Target, a carbohydrate binding module family 25 domain-containing protein from Myxococcus (possibly one domain of it): MFASSNPLPFGSTAAIHYSADRLTQCRGTINGTTPGWTITGYYQFNDGPVQRFWVAGFSSTPNPPAPSIPLNTRGTLAIWFENTSRWGCQTWDSNFGNNHVFTVQ

Starting antibody Fv: VH: QVQLQESGPGLVAPSQSLSITCTVSGFSLTSYTVNWVRQPPGKGLEWLGMINSRGGTAYNSALKSRLSISKDNSKSQVFLKMNSLHTDDTARYYCARELWYILDYWGQGTTVTVSS VL: DIVLTQSPASLSASVGETVTITCRASGNVYKVVAWYQQKQGKSPQLLVYYNSILEDGVPSRFSGSGSGTQYSLKINSLQPDDFGSYYCQHMLSEFTFGGGTKLEIK

Folding the sequences together gives this model.
Amino acid sequence: MFASSNPLPFGSTAAIHYSADRLTQCRGTINGTTPGWTITGYYQFNDGPVQRFWVAGFSSTPNPPAPSIPLNTRGTLAIWFENTSRWGCQTWDSNFGNNHVFTVQ
Amino acid sequence: QVQLQESGPGLVAPSQSLSITCTVSGFSLTSYTVNWVRQPPGKGLEWLGMINSRGGTAYNSALKSRLSISKDNSKSQVFLKMNSLHTDDTARYYCARELWYILDYWGQGTTVTVSS
Amino acid sequence: DIVLTQSPASLSASVGETVTITCRASGNVYKVVAWYQQKQGKSPQLLVYYNSILEDGVPSRFSGSGSGTQYSLKINSLQPDDFGSYYCQHMLSEFTFGGGTKLEIK
Repeated sequence: MFASSNPLPFGSTAAIHYSADRLTQCRGTINGTTPGWTITGYYQFNDGPVQRFWVAGFSSTPNPPAPSIPLNTRGTLAIWFENTSRWGCQTWDSNFGNNHVFTVQ
Repeated sequence: QVQLQESGPGLVAPSQSLSITCTVSGFSLTSYTVNWVRQPPGKGLEWLGMINSRGGTAYNSALKSRLSISKDNSKSQVFLKMNSLHTDDTARYYCARELWYILDYWGQGTTVTVSS
Repeated sequence: DIVLTQSPASLSASVGETVTITCRASGNVYKVVAWYQQKQGKSPQLLVYYNSILEDGVPSRFSGSGSGTQYSLKINSLQPDDFGSYYCQHMLSEFTFGGGTKLEIK
């Protein structure tokens, strides 16, 4: 997670830095080498629509770049993560149900 | 055995609302994400949106102002609502289970015709 | 959002031929590409995921390949049962489908 500031400046862009090591319950490989799991991130401004993005998994290299979130809405930005697998495992990192919450001002 | 089955109105007038129910069996809505996909006659597949195991929703950005997805975990049902229908919304509507990033089980789909 | 452009839009081929369907992405999709087959009047079915991994029960005459923005599905020794439509799919933020390729038997 990025931790350098809260609140976040309105009008800027926030990059999400999430360590896959935080969420390890749904791991495994296909054919011994390809990750059969993903970590999906979610974000929501206030009570608005949920957006989702890919964080990790599927490939050993290269992974997609960390997503950037345009901070064009003042208020609350909530972020949480999900680990899923090809075999139906599911776990969450929702900061003990409170999510990872930032203020945009 | 994983199954999904869509049930919809068949024929709907323009400007009205569409409601479709996806009834699932063989898995729990508290453990899987369900997606909605439509296919106009003779055309390709268009993703509409999803509801995850915790009830969080996301929508196709081009359609999001007209879409609502909800569910009832105890009845094993997922609901799609679309407002302000146009004739271009005529399509076969599918619900599908998301496993990982893929859609591994699909319903048979239900055809909705938007016509006066 | 990533746009997936499939080509050709339609294709006629004879049983026993080898065909290739392509999917071009508007940006890098990191091999996170799936292919679906849809037979006339039926729901789509997964064939290939993560670019080149066959779903269980899919014949080995199907193969996927590609990297970056260019991906393809190859069908060796085309059978009558292979006729239908094929869609590529990606998910980085939203599910995105290619426009489809209709495969008709000559």

The site spans strands bearing target V50's neighbors R52 and W54, along with T38, T40, Q90 and W92, and loops bearing I30, F58, P62 to P65 and R86. At the start, heavy-chain E98 forms a salt bridge with target R52, while heavy-chain T57 and light-chain L92 make backbone hydrogen bonds with target V50 and W54. Numbering is sequential along each chain. Every structure and outcome here is computed, and none is measured.

In round 1, introducing heavy-chain L99F/Y101H and light-chain Y30K lowers the predicted affinity. The light-chain tyrosine lies against target W54, P62 and P64, whereas lysine reaches only P65. Heavy-chain F99 adds target S85, and H101 trades target F58 for T40 and W54. Losing a ring against the prolines may matter, but the edits cannot be separated.

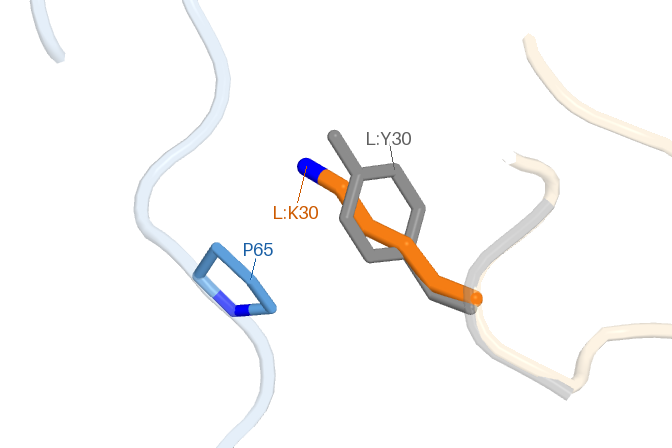
Light-chain Y30K near target P65, with the old binder laid onto the new pose; old side chains are gray, new ones orange and target residues blue. Each close-up shows one of several predicted models, with close polar atoms joined by dashes; the text counts only contacts that most of the models share.

Round 2 tries heavy-chain R54Y and light-chain Y30S/L92F, and the bottom line is poorer predicted binding. The starting residues contact target W92 and S94 through the heavy chain, and W54, P62 and P64 through the light chain. The variant cannot be placed reliably, so the cause stays open.

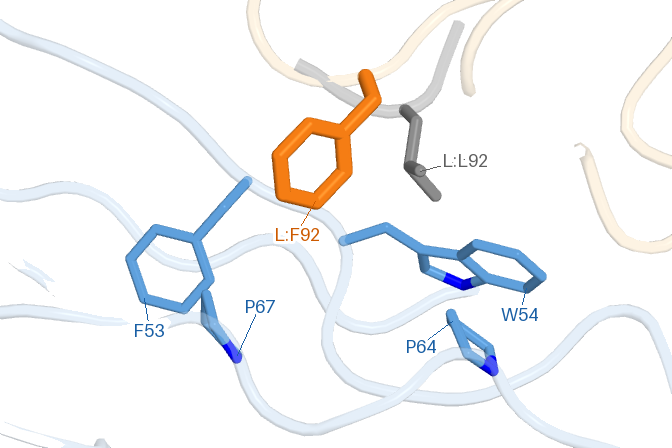
Light-chain L92F near target F53, W54, P64 and P67, with the variant laid onto the earlier pose.

In round 3, the complex bearing light-chain M91A is predicted to be about as tight as the best design so far, still the starting one. Methionine rests on target R52 and alanine makes no lasting contact, so that packing appears dispensable. The edit is not kept.

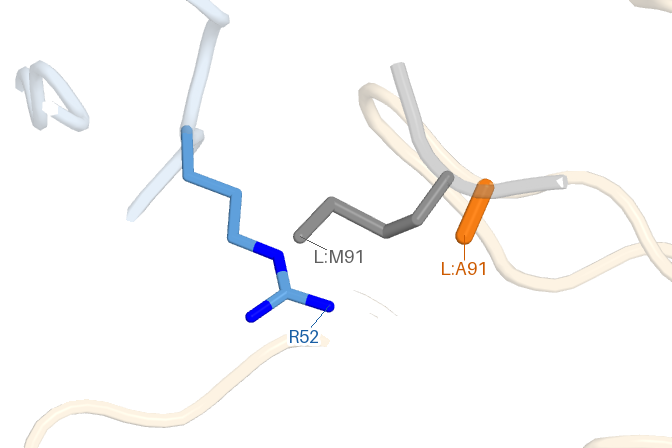
Light-chain M91A beside target R52.

What heavy-chain G56S/L99Q produces in round 4 is tighter predicted binding. In CDR-H2, S56 touches target V50, where glycine made no stable contact. In CDR-H3, Q99 keeps leucine's packing on target R86 and adds a hydrogen bond, as suits an amide beside an arginine. Heavy-chain W100 and Y101 also gain hydrogen bonds, to the target G36 backbone and T40. Either edit could be responsible, and both carry forward.

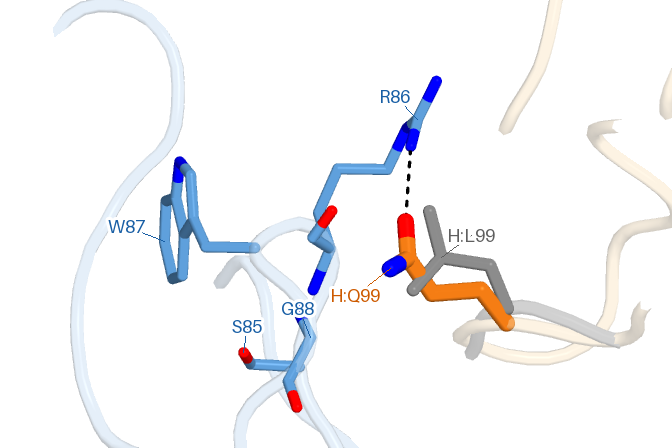
Heavy-chain L99Q with target S85, R86, W87 and G88.

After light-chain Y30D in round 5, the predicted affinity is lower. This CDR-L1 tyrosine covers target P62, N63, P64 and P65, while aspartate only grazes S59. Proline rings stack well against aromatics, and a short, charged side chain is probably a poor substitute. Tyrosine stays.

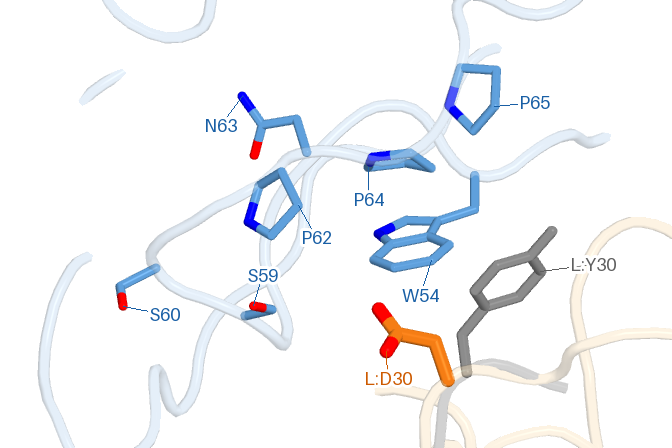
Light-chain Y30D with target W54, S59, S60 and P62 to P65.

Round 6 evaluates heavy-chain Y101R, and the result is predicted to bind more tightly than the best design so far. Arginine keeps the packing on target T40 and W54, but gives up T38, F58 and the hydrogen bond to T40, and brings its positive charge close to target R52. Nearby hydrogen bonds rearrange, with light-chain Y49 gaining one to target R86 and heavy-chain W100 losing two. The contacts do not readily explain the gain. R101 is kept.

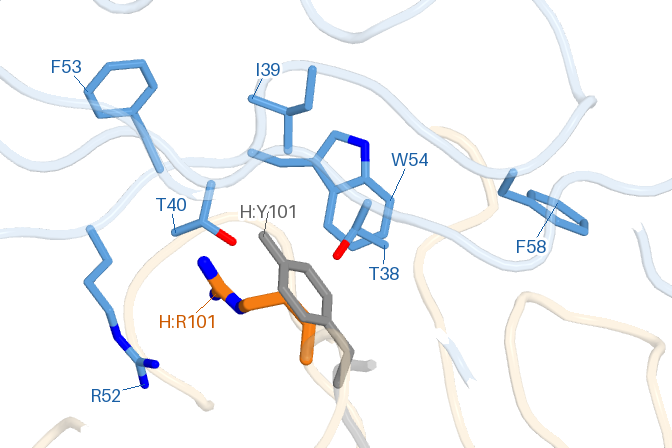
Heavy-chain Y101R with target T38, I39, T40, R52, F53, W54 and F58.

Introducing light-chain D56N/F95M in round 7 reduces the predicted affinity. D56, in CDR-L2, forms a salt bridge with target R86 that neutral asparagine cannot make, and light-chain Y49 loses its hydrogen bond to the same arginine. Light-chain position 95 only skims target R52 before and after. The lost charge pair is the likelier cause, though it is not tested alone.

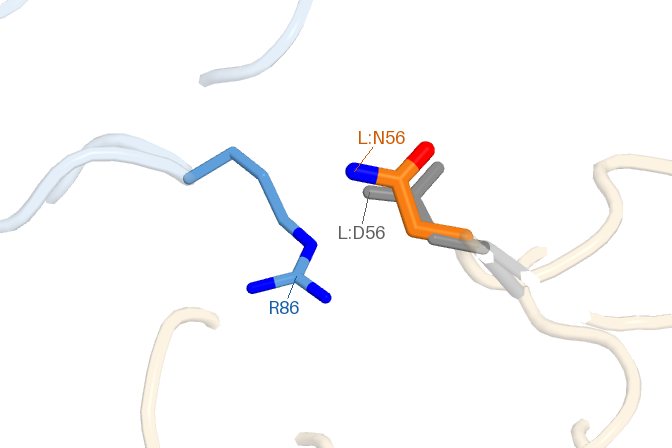
Light-chain D56N beside target R86.

For heavy-chain T33R/A58E and light-chain Y50W, in round 8, the bottom line is much poorer predicted binding. Each gains contacts: heavy-chain R33 pairs with target E82 and T40, heavy-chain E58 leaves target V50 for a salt bridge with R52, and light-chain W50 adds target G57. However, R33 puts another positive charge near target R52, and heavy-chain R101 loses its packing on T40. Crowding or repulsion may outweigh the new bonds.

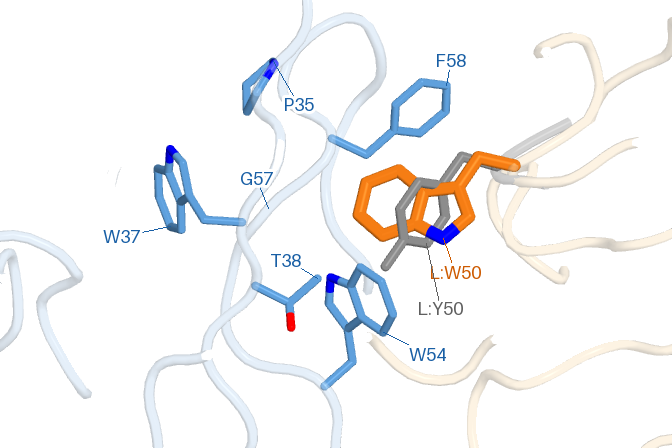
Light-chain Y50W with target P35, W37, T38, W54, G57 and F58.

The round 9 complex, bearing heavy-chain Y32R/S53N, is likely no tighter or looser than the best design so far, by prediction. Arginine brushes target G88 just as tyrosine does, and asparagine preserves serine's hydrogen bond to target Q90, which suggests that either small polar residue can serve. Neither edit is adopted in this round.

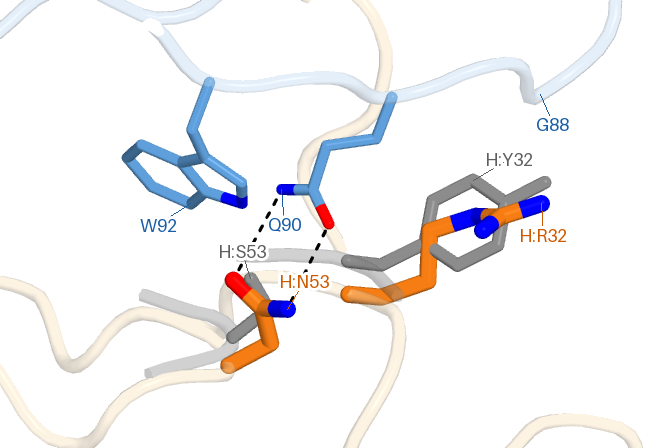
Heavy-chain S53N and Y32R with target G88, Q90 and W92.

What heavy-chain S53R and light-chain Y30D/Y49R produce in round 10 is far weaker predicted binding. They replace residues contacting target Q90, P64 and P65, and I30 and R86, respectively, and no dependable pose emerges. Light-chain Y30D is already unfavorable alone, and an arginine at light-chain 49 could repel target R86, but the shares are unknown.

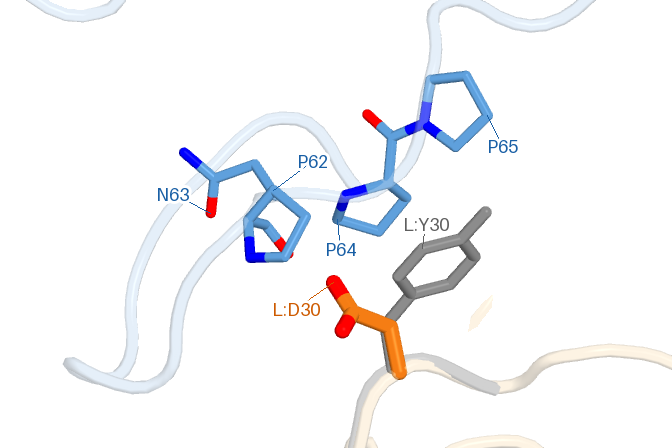
Light-chain Y30D near target P62 to P65, with the variant laid onto the earlier pose.

After heavy-chain Q99R in round 11, the predicted affinity is about the same. Arginine still packs on target R86 and bonds to its backbone, though the bond to the S85 backbone goes. Backbone bonding needs no particular charge, which may explain the tolerance. Glutamine remains.

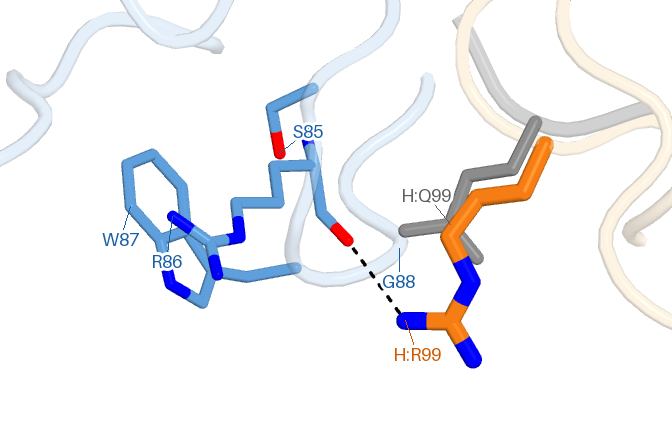
Heavy-chain Q99R with target S85, R86, W87 and G88.

Round 12 evaluates heavy-chain S31R/Y32R and light-chain Y49F, giving a tighter predicted binder than the best design so far. The old CDR-H1 residues hardly reach the target. Now both arginines hydrogen bond to the target G88 backbone, and the backbone of heavy-chain R31 bonds to target Q90. In the light-chain framework, F49 keeps target I30 and exchanges a hydrogen bond with R86 for packing. Heavy-chain Y32R made no such bond in round 9, so its role may depend on its neighbors. All three carry forward, with no single one credited.

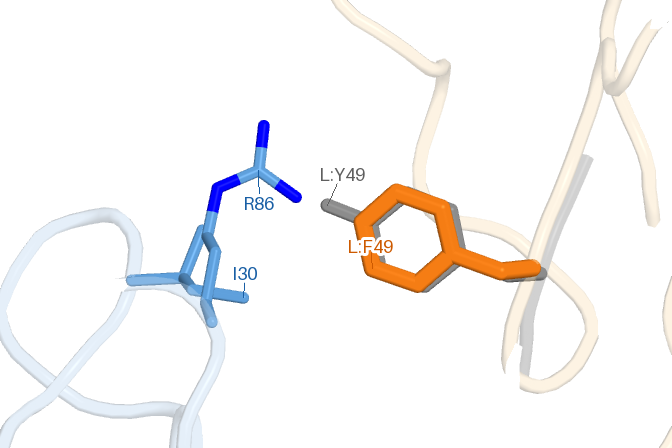
Light-chain Y49F with target I30 and R86.

Introducing heavy-chain A58S/W100F in round 13 leaves the predicted affinity roughly unchanged. Serine touches target V50 as alanine does. Phenylalanine holds tryptophan's contacts with target G36, W37, S85 and R86, swapping T84 for T38, so a smaller aromatic ring seems sufficient. The pair is not kept.

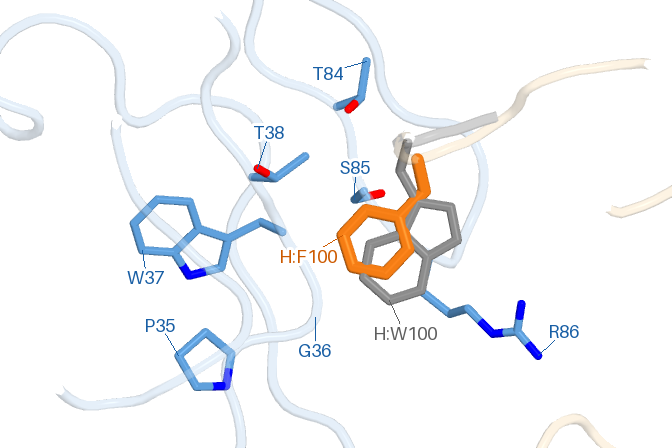
Heavy-chain W100F with target P35 to T38 and T84 to R86.

The bottom line on light-chain E94T, in round 14, is that predicted binding is essentially unaffected. This CDR-L3 glutamate makes a salt bridge, a backbone-directed hydrogen bond and packing with target R52, and threonine loses them all. Heavy-chain R101 gains contacts with target T40 and R52, which may compensate. Glutamate stays.

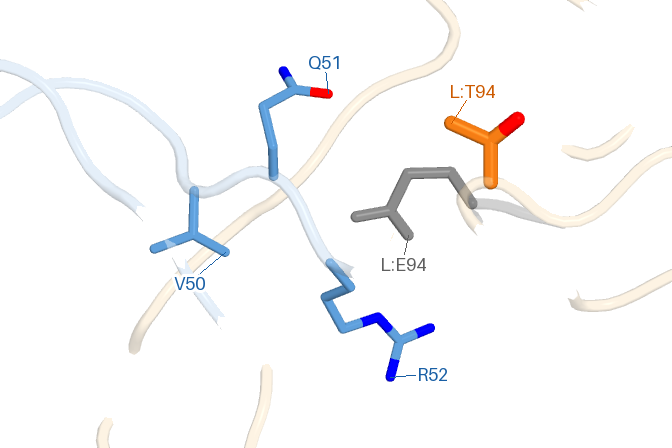
Light-chain E94T with target V50, Q51 and R52.

In round 15, the complex bearing heavy-chain S56L/R101Q is predicted to be far looser than the best design so far. Leucine adds target W80 to V50. Glutamine keeps target W54, hydrogen bonds to T40 and removes the like charge near R52. These look helpful, yet light-chain Y50 loses target W54 and light-chain E94 loses part of its hold on R52. A shifted fit is possible, but the size of the drop is unexplained.

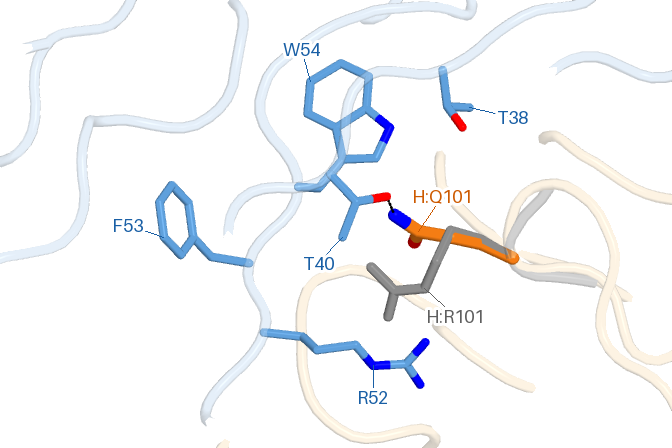
Heavy-chain R101Q with target T38, T40, R52, F53 and W54.

What heavy-chain R31S/N52Q/R54G produces in round 16 is weaker predicted binding. Heavy-chain Q52 gains a hydrogen bond to target Y42 and packs on Y42 and W92. Meanwhile, S31 gives up the bonds to target G88 and Q90, G54 leaves target W92, and heavy-chain S53 loses its bond to Q90. Those losses plausibly outweigh the gain.

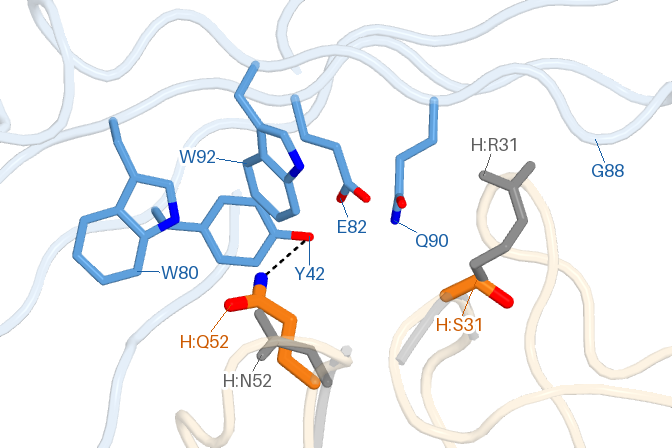
Heavy-chain N52Q and R31S with target Y42, W80, E82, G88, Q90 and W92.

Round 17 evaluates heavy-chain R101S and light-chain Y30T/L92Y, and the result is predicted to bind about as tightly as the best design so far. Heavy-chain S101 trades target T40 and W54 for F58. Light-chain T30 retains only target P64, while light-chain Y92 keeps its backbone bond to target W54 and packs on W54 and P67. The new ring may offset the lost one. None of the three is kept.

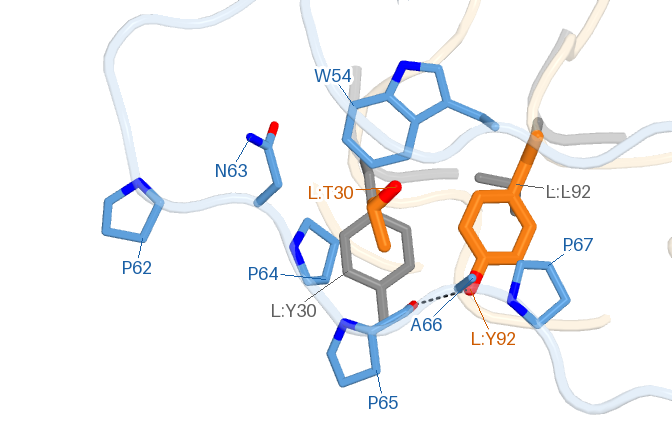
Light-chain L92Y and Y30T with target W54 and P62 to P67.

The best design overall comes from round 12 and carries heavy-chain S31R/Y32R/G56S/L99Q/Y101R and light-chain Y49F. It is predicted to bind far better than the start, with a confidently modelled interface.

Final sequence: VH: QVQLQESGPGLVAPSQSLSITCTVSGFSLTRRTVNWVRQPPGKGLEWLGMINSRGSTAYNSALKSRLSISKDNSKSQVFLKMNSLHTDDTARYYCAREQWRILDYWGQGTTVTVSS VL: DIVLTQSPASLSASVGETVTITCRASGNVYKVVAWYQQKQGKSPQLLVFYNSILEDGVPSRFSGSGSGTQYSLKINSLQPDDFGSYYCQHMLSEFTFGGGTKLEIK

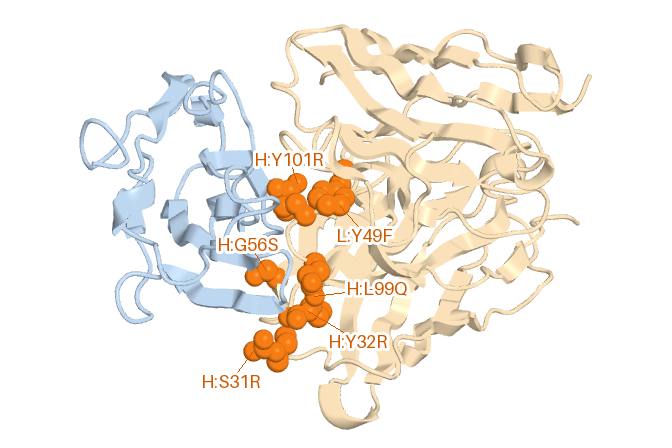
The final complex, with the target pale blue, the binder pale orange and side chains that differ from the start as orange spheres.

The predictions favor aromatic side chains at light-chain 30 for the target's proline loop, at light-chain 49 for I30 and R86, and at heavy-chain 100 for the patch between W37 and R86. Target R86 also appears to want an acid at light-chain 56 and a long polar residue at heavy-chain 99. Target G88, Q90 and W92 are served by heavy-chain arginines at 31, 32 and 54 and a small polar residue at 53. Arginine is favored over tyrosine at heavy-chain 101, although serine is tolerated alongside other edits. The backbone bonds from heavy-chain T57 and light-chain L92 persist, as does the salt bridge from heavy-chain E98, whereas the side chains of light-chain M91 and E94 each look dispensable.

The clearest thing to avoid is aspartate at light-chain 30. On evidence from combined edits only, the predictions also disfavor neutralizing light-chain D56, stripping contacts from target Q90 and W92, and adding bulk around target V50 and R52, even when it brings new contacts.